# Shaping a nanobody against a GTP cyclohydrolase

The target is a GTP cyclohydrolase from Lactobacillaceae, possibly just one domain of it. Its site consists mostly of β-strands and loops, with hydrophobic side chains scattered among polar and acidic ones.

Target sequence: MFENNRNRFATYGVIAQIPGELIDQVWSIIDNNLQGIFPLGQTLAFQLTNHNGTISYDYIQDNDVVASFDTDFPSDPGYPDLLLAYDDGENQTILLPDEANNN

Starting nanobody: QVQLVESGGGLVQAGGSLRLSCAASGFTSGILKVRWYRQAPGKEREWVAAIDWSRGSAYYADSVKGRFTISRDNAKNTVYLQMNSLKPEDTAVYYCNVFRLVSDYDPETYWGQGTQVTVSA

Predicted starting complex, target first:
Amino acid sequence: MFENNRNRFATYGVIAQIPGELIDQVWSIIDNNLQGIFPLGQTLAFQLTNHNGTISYDYIQDNDVVASFDTDFPSDPGYPDLLLAYDDGENQTILLPDEANNN
Amino acid sequence: QVQLVESGGGLVQAGGSLRLSCAASGFTSGILKVRWYRQAPGKEREWVAAIDWSRGSAYYADSVKGRFTISRDNAKNTVYLQMNSLKPEDTAVYYCNVFRLVSDYDPETYWGQGTQVTVSA
């Protein structure tokens, strides 16, 4: 799952809330820090945290934080608490939790 | 069953201190953030403070920064709000809020019953 030879997208909801550099950081973490180290299922979860004024991504597995990745990007209270990455076998998409559980 | 129990509220004179507690039970894992909110009569509920569960990073609303301190005890699933230099404007019901993941990364939010803080002039 999440091989870097597939189409990659972010939903409008994600693009509207966070800058493209922070979206790109999610893909960079998947490709460079998770692939080959963790078993990657169909859904990956990342918490955005405020760590000393900058964003950190907490990678979540089995509903626990198992790794943290600091960024240089300033924290903003308007950023979402959680991002998901979803691989349907053809497309890989970064989305908000509300977009995964559309009623 | 997930439960949140706030305690430590009461009546205090301006300039005094109180320590609120929020004890969480029924969680096995998945707590990501804990937040304190407050609501004064006739006003909307407002955010006060938050702590990220993994590394304990704390942050505050401007109105309480430097006077309130949020802290946690992960072993007991308990969060504290130390309130110093209290003002009559701090009078409100204080609510604990837990942001958590359940199965398949589904986020849920839980509220306690609230604890009354009254600061007299």
């Amino acid at each position: 799952m999440f091989e870097n030879n597939r189409n990659r997208f972010a939903t409008y909801g994600v693009i509207a809330q966070i800058p493209g550099e922070l979206i790109d950081q999610v893909w960079s973490i998947i490709d460079n820090n998770l692939q080959g180290i963790f078993p990657l299922g169909q859904t990956l979860a990342f918490q955005l945290t405020n760590h000393n004024g900058t964003i950190s991504y907490d990678y979540i597995q089995d509903n626990d934080v198992v790794a943290s990745f600091d960024t240089d990007f300033p924290s903003d209270p308007g950023y979402p608490d959680l991002l998901l990455a979803y691989d349907d076998g053809e497309n890989q998409t970064i989305l908000l939790p509300d977009e995964a559980n559309n009623n | 069953q997930v439960q949140l129990v706030e305690s430590g509220g009461g009546l205090v004179q301006a300039g005094g201190s109180l320590r609120l507690s929020c004890a969480a039970s029924g969680f096995t894992s998945g707590i990501l953030k804990v937040r304190w909110y407050r609501q004064a009569p006739g006003k909307e509920r407002e955010w006060v403070a938050a702590i990220d569960w993994s590394r304990g990073s704390a942050y505050y609303a401007d109105s309480v920064k430097g006077r309130f301190t949020i802290s946690r005890d992960n072993a007991k699933n308990t969060v504290y709000l130390q309130m110093n230099s209290l003002k009559p404007e701090d009078t409100a019901v204080y609510y604990c809020n837990v942001f958590r993941l359940v199965s398949d990364y589904d986020p849920e939010t839980y509220w306690g019953q609230g604890t009354q803080v009254t600061v007299s002039a």

All structures and outcomes described here are computed predictions, and none has been measured. Numbering runs sequentially along each chain and follows no antibody scheme.

At the start, the nanobody's CDR1 loop lies near target Q47 and D81, CDR2 near target H51 and D70, and CDR3 near target I60 and N63. Each trial edits the current lead, meaning the best nanobody so far, and is compared with it.

## CDR2 on the strands and CDR3 at the N63 loop

Trial 1. What does D52N in CDR2 do?

Result: Predicted affinity is higher, and the variant becomes the current lead. Binder residue 52 still rests on target T49, but its hydrogen bond moves from the target's N50 backbone to D58. Binder R55 also gains contact with target S68. Replacing a carboxylate with a neutral amide probably eases repulsion near the acidic D58.

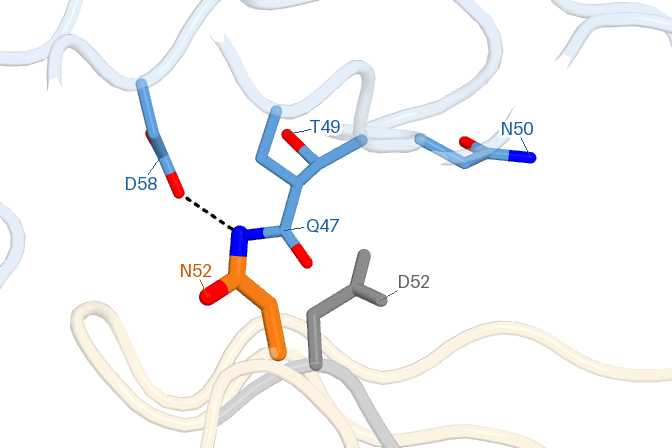
D52N beside target Q47, T49, N50 and D58, with the old side chain gray, the new one orange and target residues blue. In every panel, a dashed line is a polar contact in that particular model; the description keeps to bonds found in a majority of the models.

Trial 2. How does S54A/L101I/S103N/T109D fare?

Result: The set is predicted to be advantageous, and all four edits are kept. Binder A54 stays against target V65 but loses serine's hydrogen bond to D58. Binder I101 adds target L82 to its contacts with I60 and N63, binder N103 makes a backbone hydrogen bond to N63, and position 109 remains without a steady partner.

Nearby, binder D104 engages target Q61 and D62 despite the latter's like charge, while binder S57 and Y105 lose some contacts. A closer fit along the target's N63 loop may explain the gain, but no single edit can be credited.

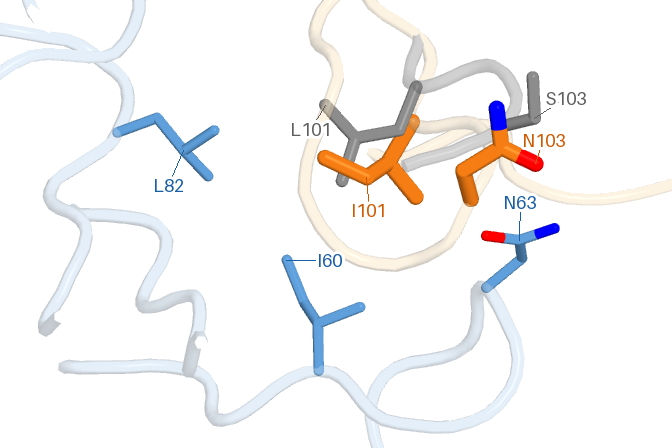
L101I and S103N with target I60, N63 and L82.

Trial 3. What follows from Y59D/N103R?

Result: Predicted affinity is lower, so the current lead stands. Binder D59 keeps tyrosine's contact with target N50 and adds a hydrogen bond, but binder R103 only grazes target N63. Binder I101 and D104 lose contacts, although N52 and Y105 gain some. A loosened CDR3 or an extra acid near an acidic surface could be responsible.

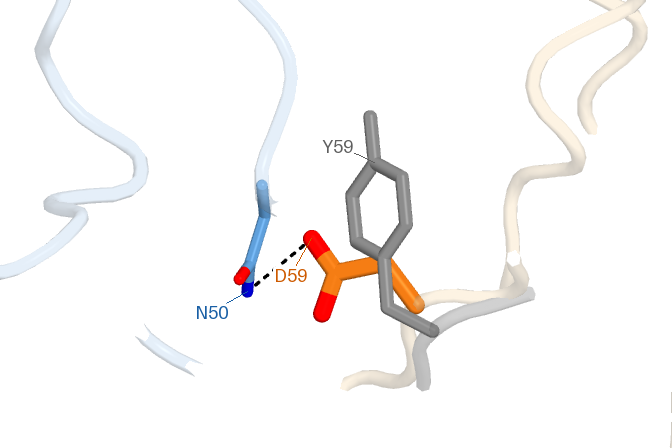
Y59D next to target N50.

Trial 4. What is the effect of R55S/F99W/D104S/Y105L?

Result: The combination is predicted to be severely damaging and is dropped. In the current lead, binder R55 forms a salt bridge with target D70, while binder F99, D104 and Y105 meet target D81, the N63 loop and the T43 and L84 patch, respectively. The variant cannot be placed reliably, so the loss cannot be traced to one contact.

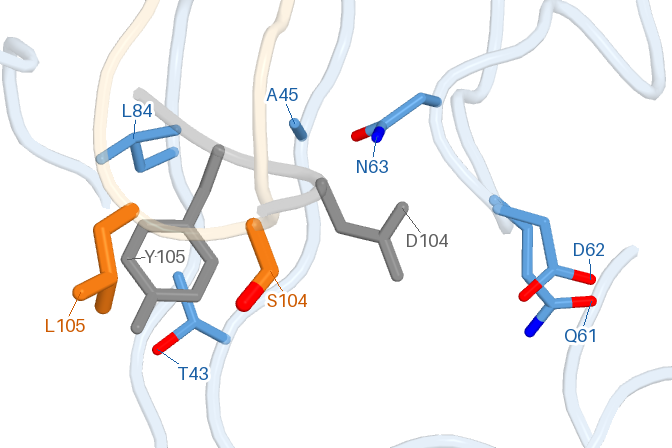
D104S and Y105L laid onto the earlier pose, near target T43, D62, N63 and L84.

## Around target D81, D70 and N63

Trial 5. How does F99L in CDR3 compare?

Result: It is predicted to be tolerated, with essentially no change, and is not adopted. Leucine lies against target D81 as phenylalanine does. Binder S57 regains a hydrogen bond to target H51, while binder I101 slips off target L82. The aromatic ring appears dispensable here.

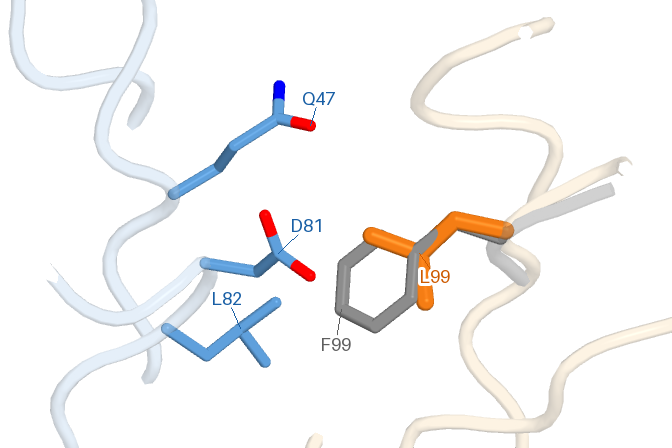
F99L with target Q47, D81 and L82.

Trial 6. What happens with R55K in CDR2?

Result: Predicted affinity is far lower, and arginine stays. Lysine preserves the salt bridge to target D70 and the hydrogen bond to target S56, but no longer lies against target H51 and S68. Positive charge alone seems insufficient: arginine's broad, flat guanidinium group probably supplies packing that lysine's small amine cannot.

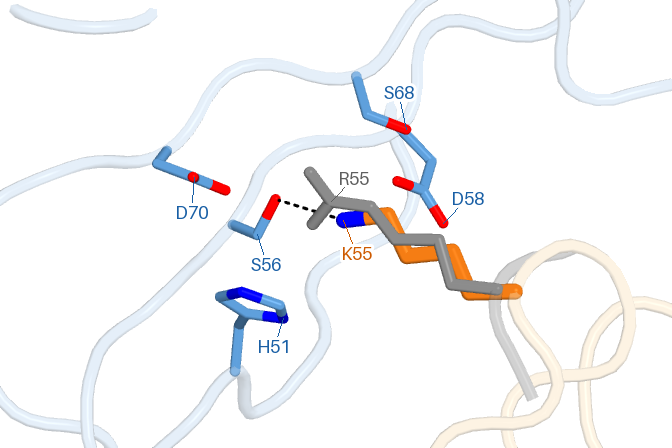
R55K among target H51, S56, D58, S68 and D70.

Trial 7. What does V102N in CDR3 change?

Result: Predicted affinity is about the same, and the current lead keeps valine. Either side chain only brushes target N63, which may explain the indifference. Neighboring contacts are exchanged: binder S29, for example, gains a hydrogen bond to target N63, while binder D104 loses one to the target's D62 backbone.

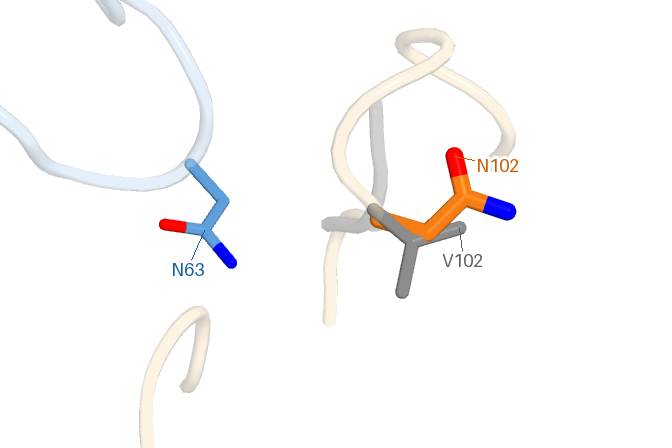
V102N beside target N63.

Trial 8. How does R35N/F99L fare?

Result: The pair is predicted to be advantageous and joins the current lead. Binder N35 gives up arginine's salt bridge to target D81 and has no steady partner, while binder L99 still touches D81. Binder L32 gains a backbone hydrogen bond to target Q47, and binder S57 engages target H51. Binder K33 loses its contacts with target Q47 and L48.

Since F99L alone is neutral, the gain points to R35N, by itself or together with leucine. Removing a bulky arginine may let the loops settle more favorably, even at the cost of a salt bridge.

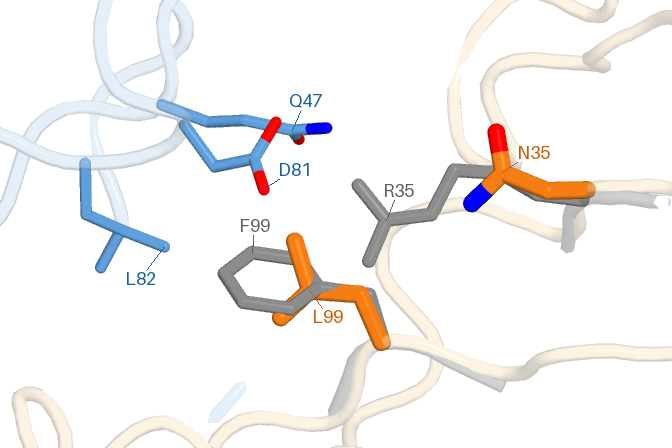
R35N and F99L with target Q47, D81 and L82.

Trial 9. What is the effect of L99H?

Result: The edit is predicted to be strongly damaging, so leucine remains. Histidine still touches target D81, but binder L32 loses its backbone hydrogen bond to target Q47. These contacts hardly explain so large a drop. As phenylalanine and leucine perform alike, the position may need a nonpolar side chain.

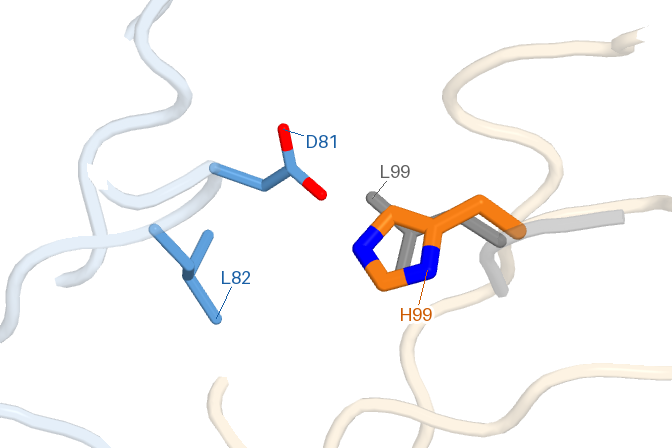
L99H beside target D81 and L82.

## Across the face of the strands

Trial 10. What does Y105E in CDR3 do?

Result: Predicted affinity is much lower, and the edit is discarded. Tyrosine rests on target T43 and L84, whereas the glutamate variant has no dependable modelled position. A charged carboxylate is probably a poor substitute for a ring on this partly hydrophobic patch.

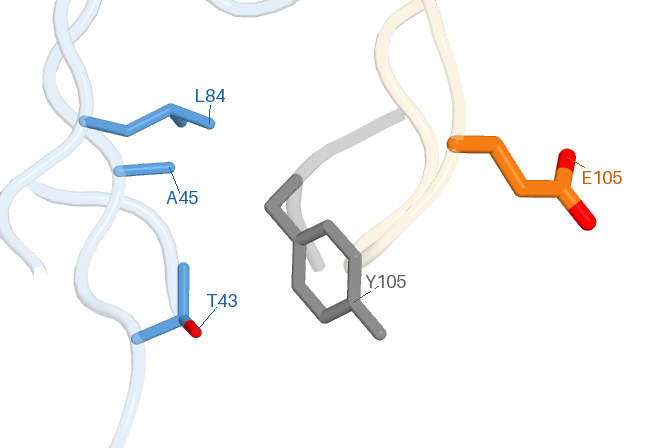
Y105E laid onto the earlier pose, with target T43, A45 and L84.

Trial 11. How does S29R/N52R/A54S/S57R compare?

Result: This set is predicted to be highly damaging and is not kept. Beforehand, binder S29 only skims target N63, while binder N52, A54 and S57 sit against target T49, V65 and H51, respectively. No trustworthy complex emerges afterward. The added arginines may crowd the interface despite complementing the target's charge, though no edit is isolated.

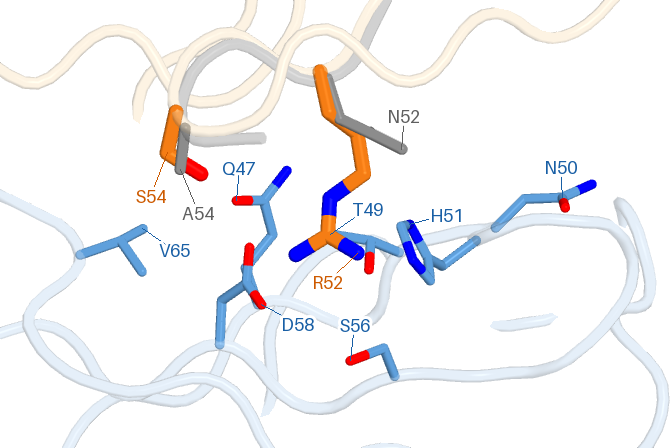
N52R and A54S laid onto the earlier pose, near target T49, N50, D58 and V65.

Trial 12. What follows from G30D/L32V/I101V/D104S?

Result: Predicted affinity is far lower, leaving the current lead in place. There, binder G30 and D104 hydrogen-bond to the target's N63 loop, and binder L32 and I101 both touch target I60. The variant's placement is uncertain. Shorter valines could leave gaps, and the other edits could disturb the loop bonds, but these effects cannot be separated.

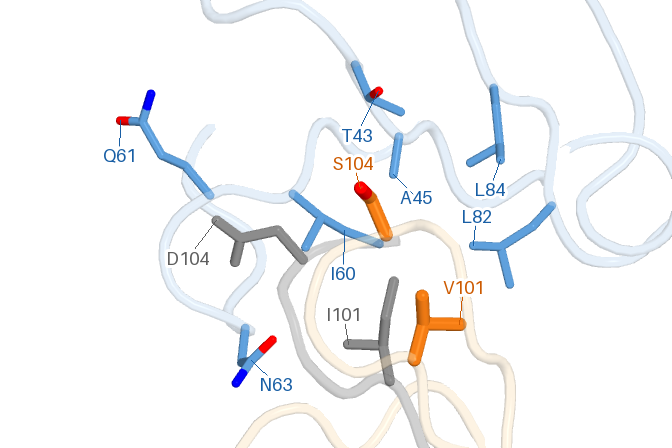
I101V and D104S laid onto the earlier pose, near target I60, Q61, N63 and L82.

## The target's H51 region and neighboring strands

Trial 13. What happens with R55Q?

Result: Glutamine is predicted to be very damaging, and arginine is retained. The new side chain hydrogen-bonds to target D58 and S68, but gives up the salt bridge to D70 and the contacts with H51 and S56. Binder S57 also loses target H51. Together with R55K, this suggests that the position needs arginine's shape and probably its charge.

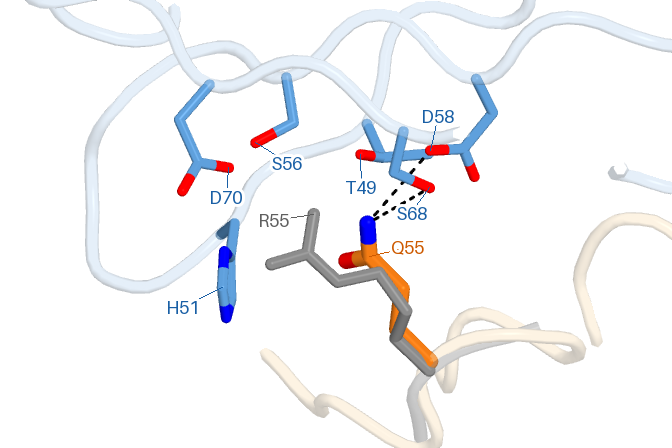
R55Q among target H51, S56, D58, S68 and D70.

Trial 14. How does S29Q/R55Y/S57Y/L99Y fare?

Result: The variant has much lower predicted affinity and is set aside. Tyrosines replace both binder residues that hydrogen-bond to target H51, as well as the leucine against target D81, while binder S29 has little contact to lose. The new arrangement cannot be modelled with confidence. Losing R55 is a plausible cause, given the single edits there, but the added bulk may contribute.

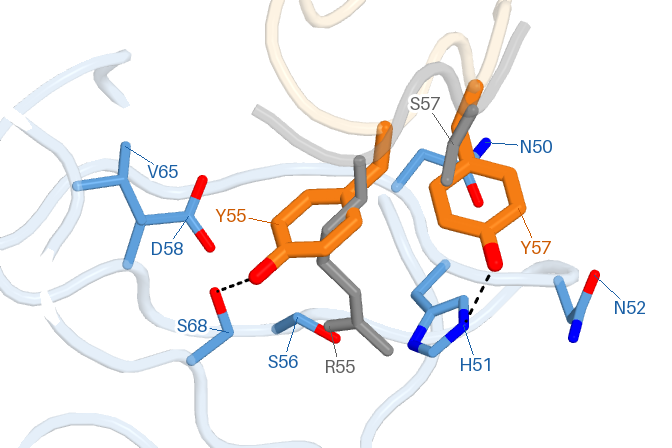
R55Y and S57Y near target N50, H51, S56, D58 and S68.

Trial 15. What is the effect of Y59R in CDR2?

Result: It is predicted to be severely damaging, so tyrosine stays. Arginine still touches target N50, yet binder N52 loses its contact with target T49 and its hydrogen bond to the N50 backbone, both present in the current lead. Binder L32 trades its bond to target Q47 for contact with target L82. The tyrosine may help hold CDR2 in position.

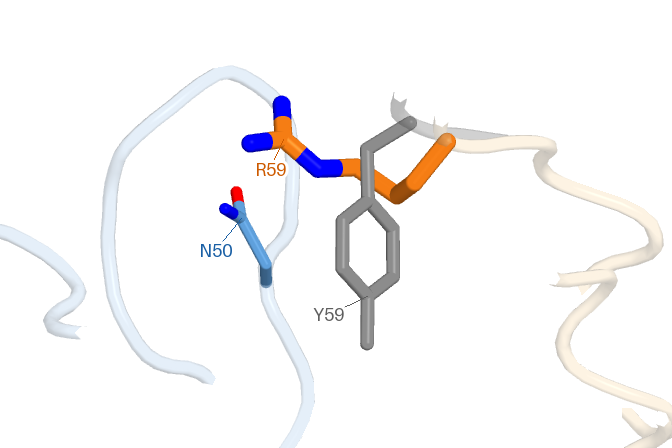
Y59R next to target N50.

Trial 16. What does L32I/Y105N do?

Result: Predicted affinity is far lower, and neither edit is kept. In the current lead, binder L32 fits against target Q47 and I60, and binder Y105 covers target T43 and L84. The variant finds no reliable placement. Loss of the ring would fit the Y105E result, although isoleucine's different branching could also matter.

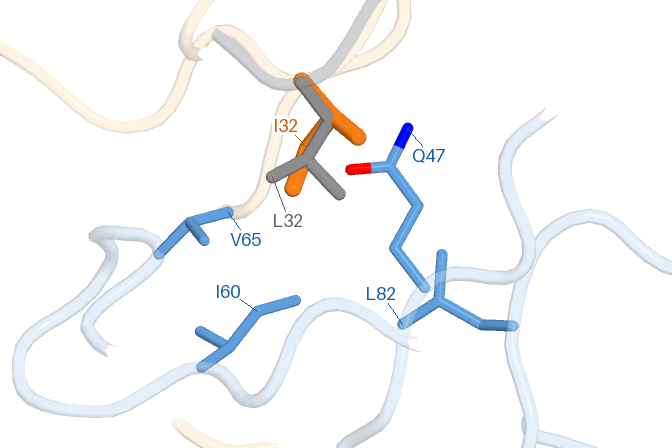
L32I laid onto the earlier pose, with target Q47, I60, V65 and L82.

## What the interface asks of a binder

The best design overall comes from trial 8. It carries R35N/D52N/S54A/F99L/L101I/S103N/T109D, has a confidently modelled interface, and has far higher predicted affinity than the starting nanobody.

Final sequence: QVQLVESGGGLVQAGGSLRLSCAASGFTSGILKVNWYRQAPGKEREWVAAINWARGSAYYADSVKGRFTISRDNAKNTVYLQMNSLKPEDTAVYYCNVLRIVNDYDPEDYWGQGTQVTVSA

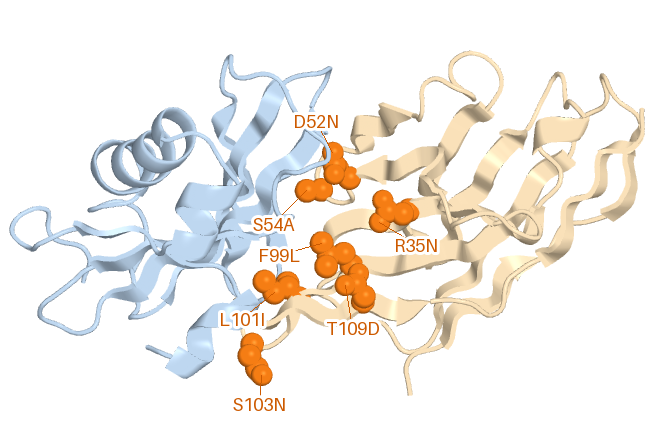
The final complex, with the target pale blue, the binder pale orange and side chains that differ from the start as orange spheres.

In CDR2, the predictions favor arginine at binder position 55, where it pairs with target D70 and lies against target H51 and S68. They prefer neutral asparagine to aspartate at binder 52, and tyrosine at 59 against target N50. Small residues at binder 54 and 57 accompany these, though neither position is tested alone.

In CDR3, they favor leucine or phenylalanine at binder 99 and tyrosine at 105, over target T43 and L84. The best design also places aliphatic side chains at binder 32 and 101 around target I60, holds the target's N63 loop through hydrogen bonds from binder G30, N103 and D104, and pairs binder K33 with target D81. Binder 102 accepts valine or asparagine, and alongside L99, asparagine is preferred to arginine at 35.

The predictions argue against replacing binder R55, even with lysine, and against histidine at 99, glutamate at 105 or arginine at 59. Although the site is acidic, every variant that introduces an arginine has lower predicted affinity, which suggests that local fit matters more than added positive charge.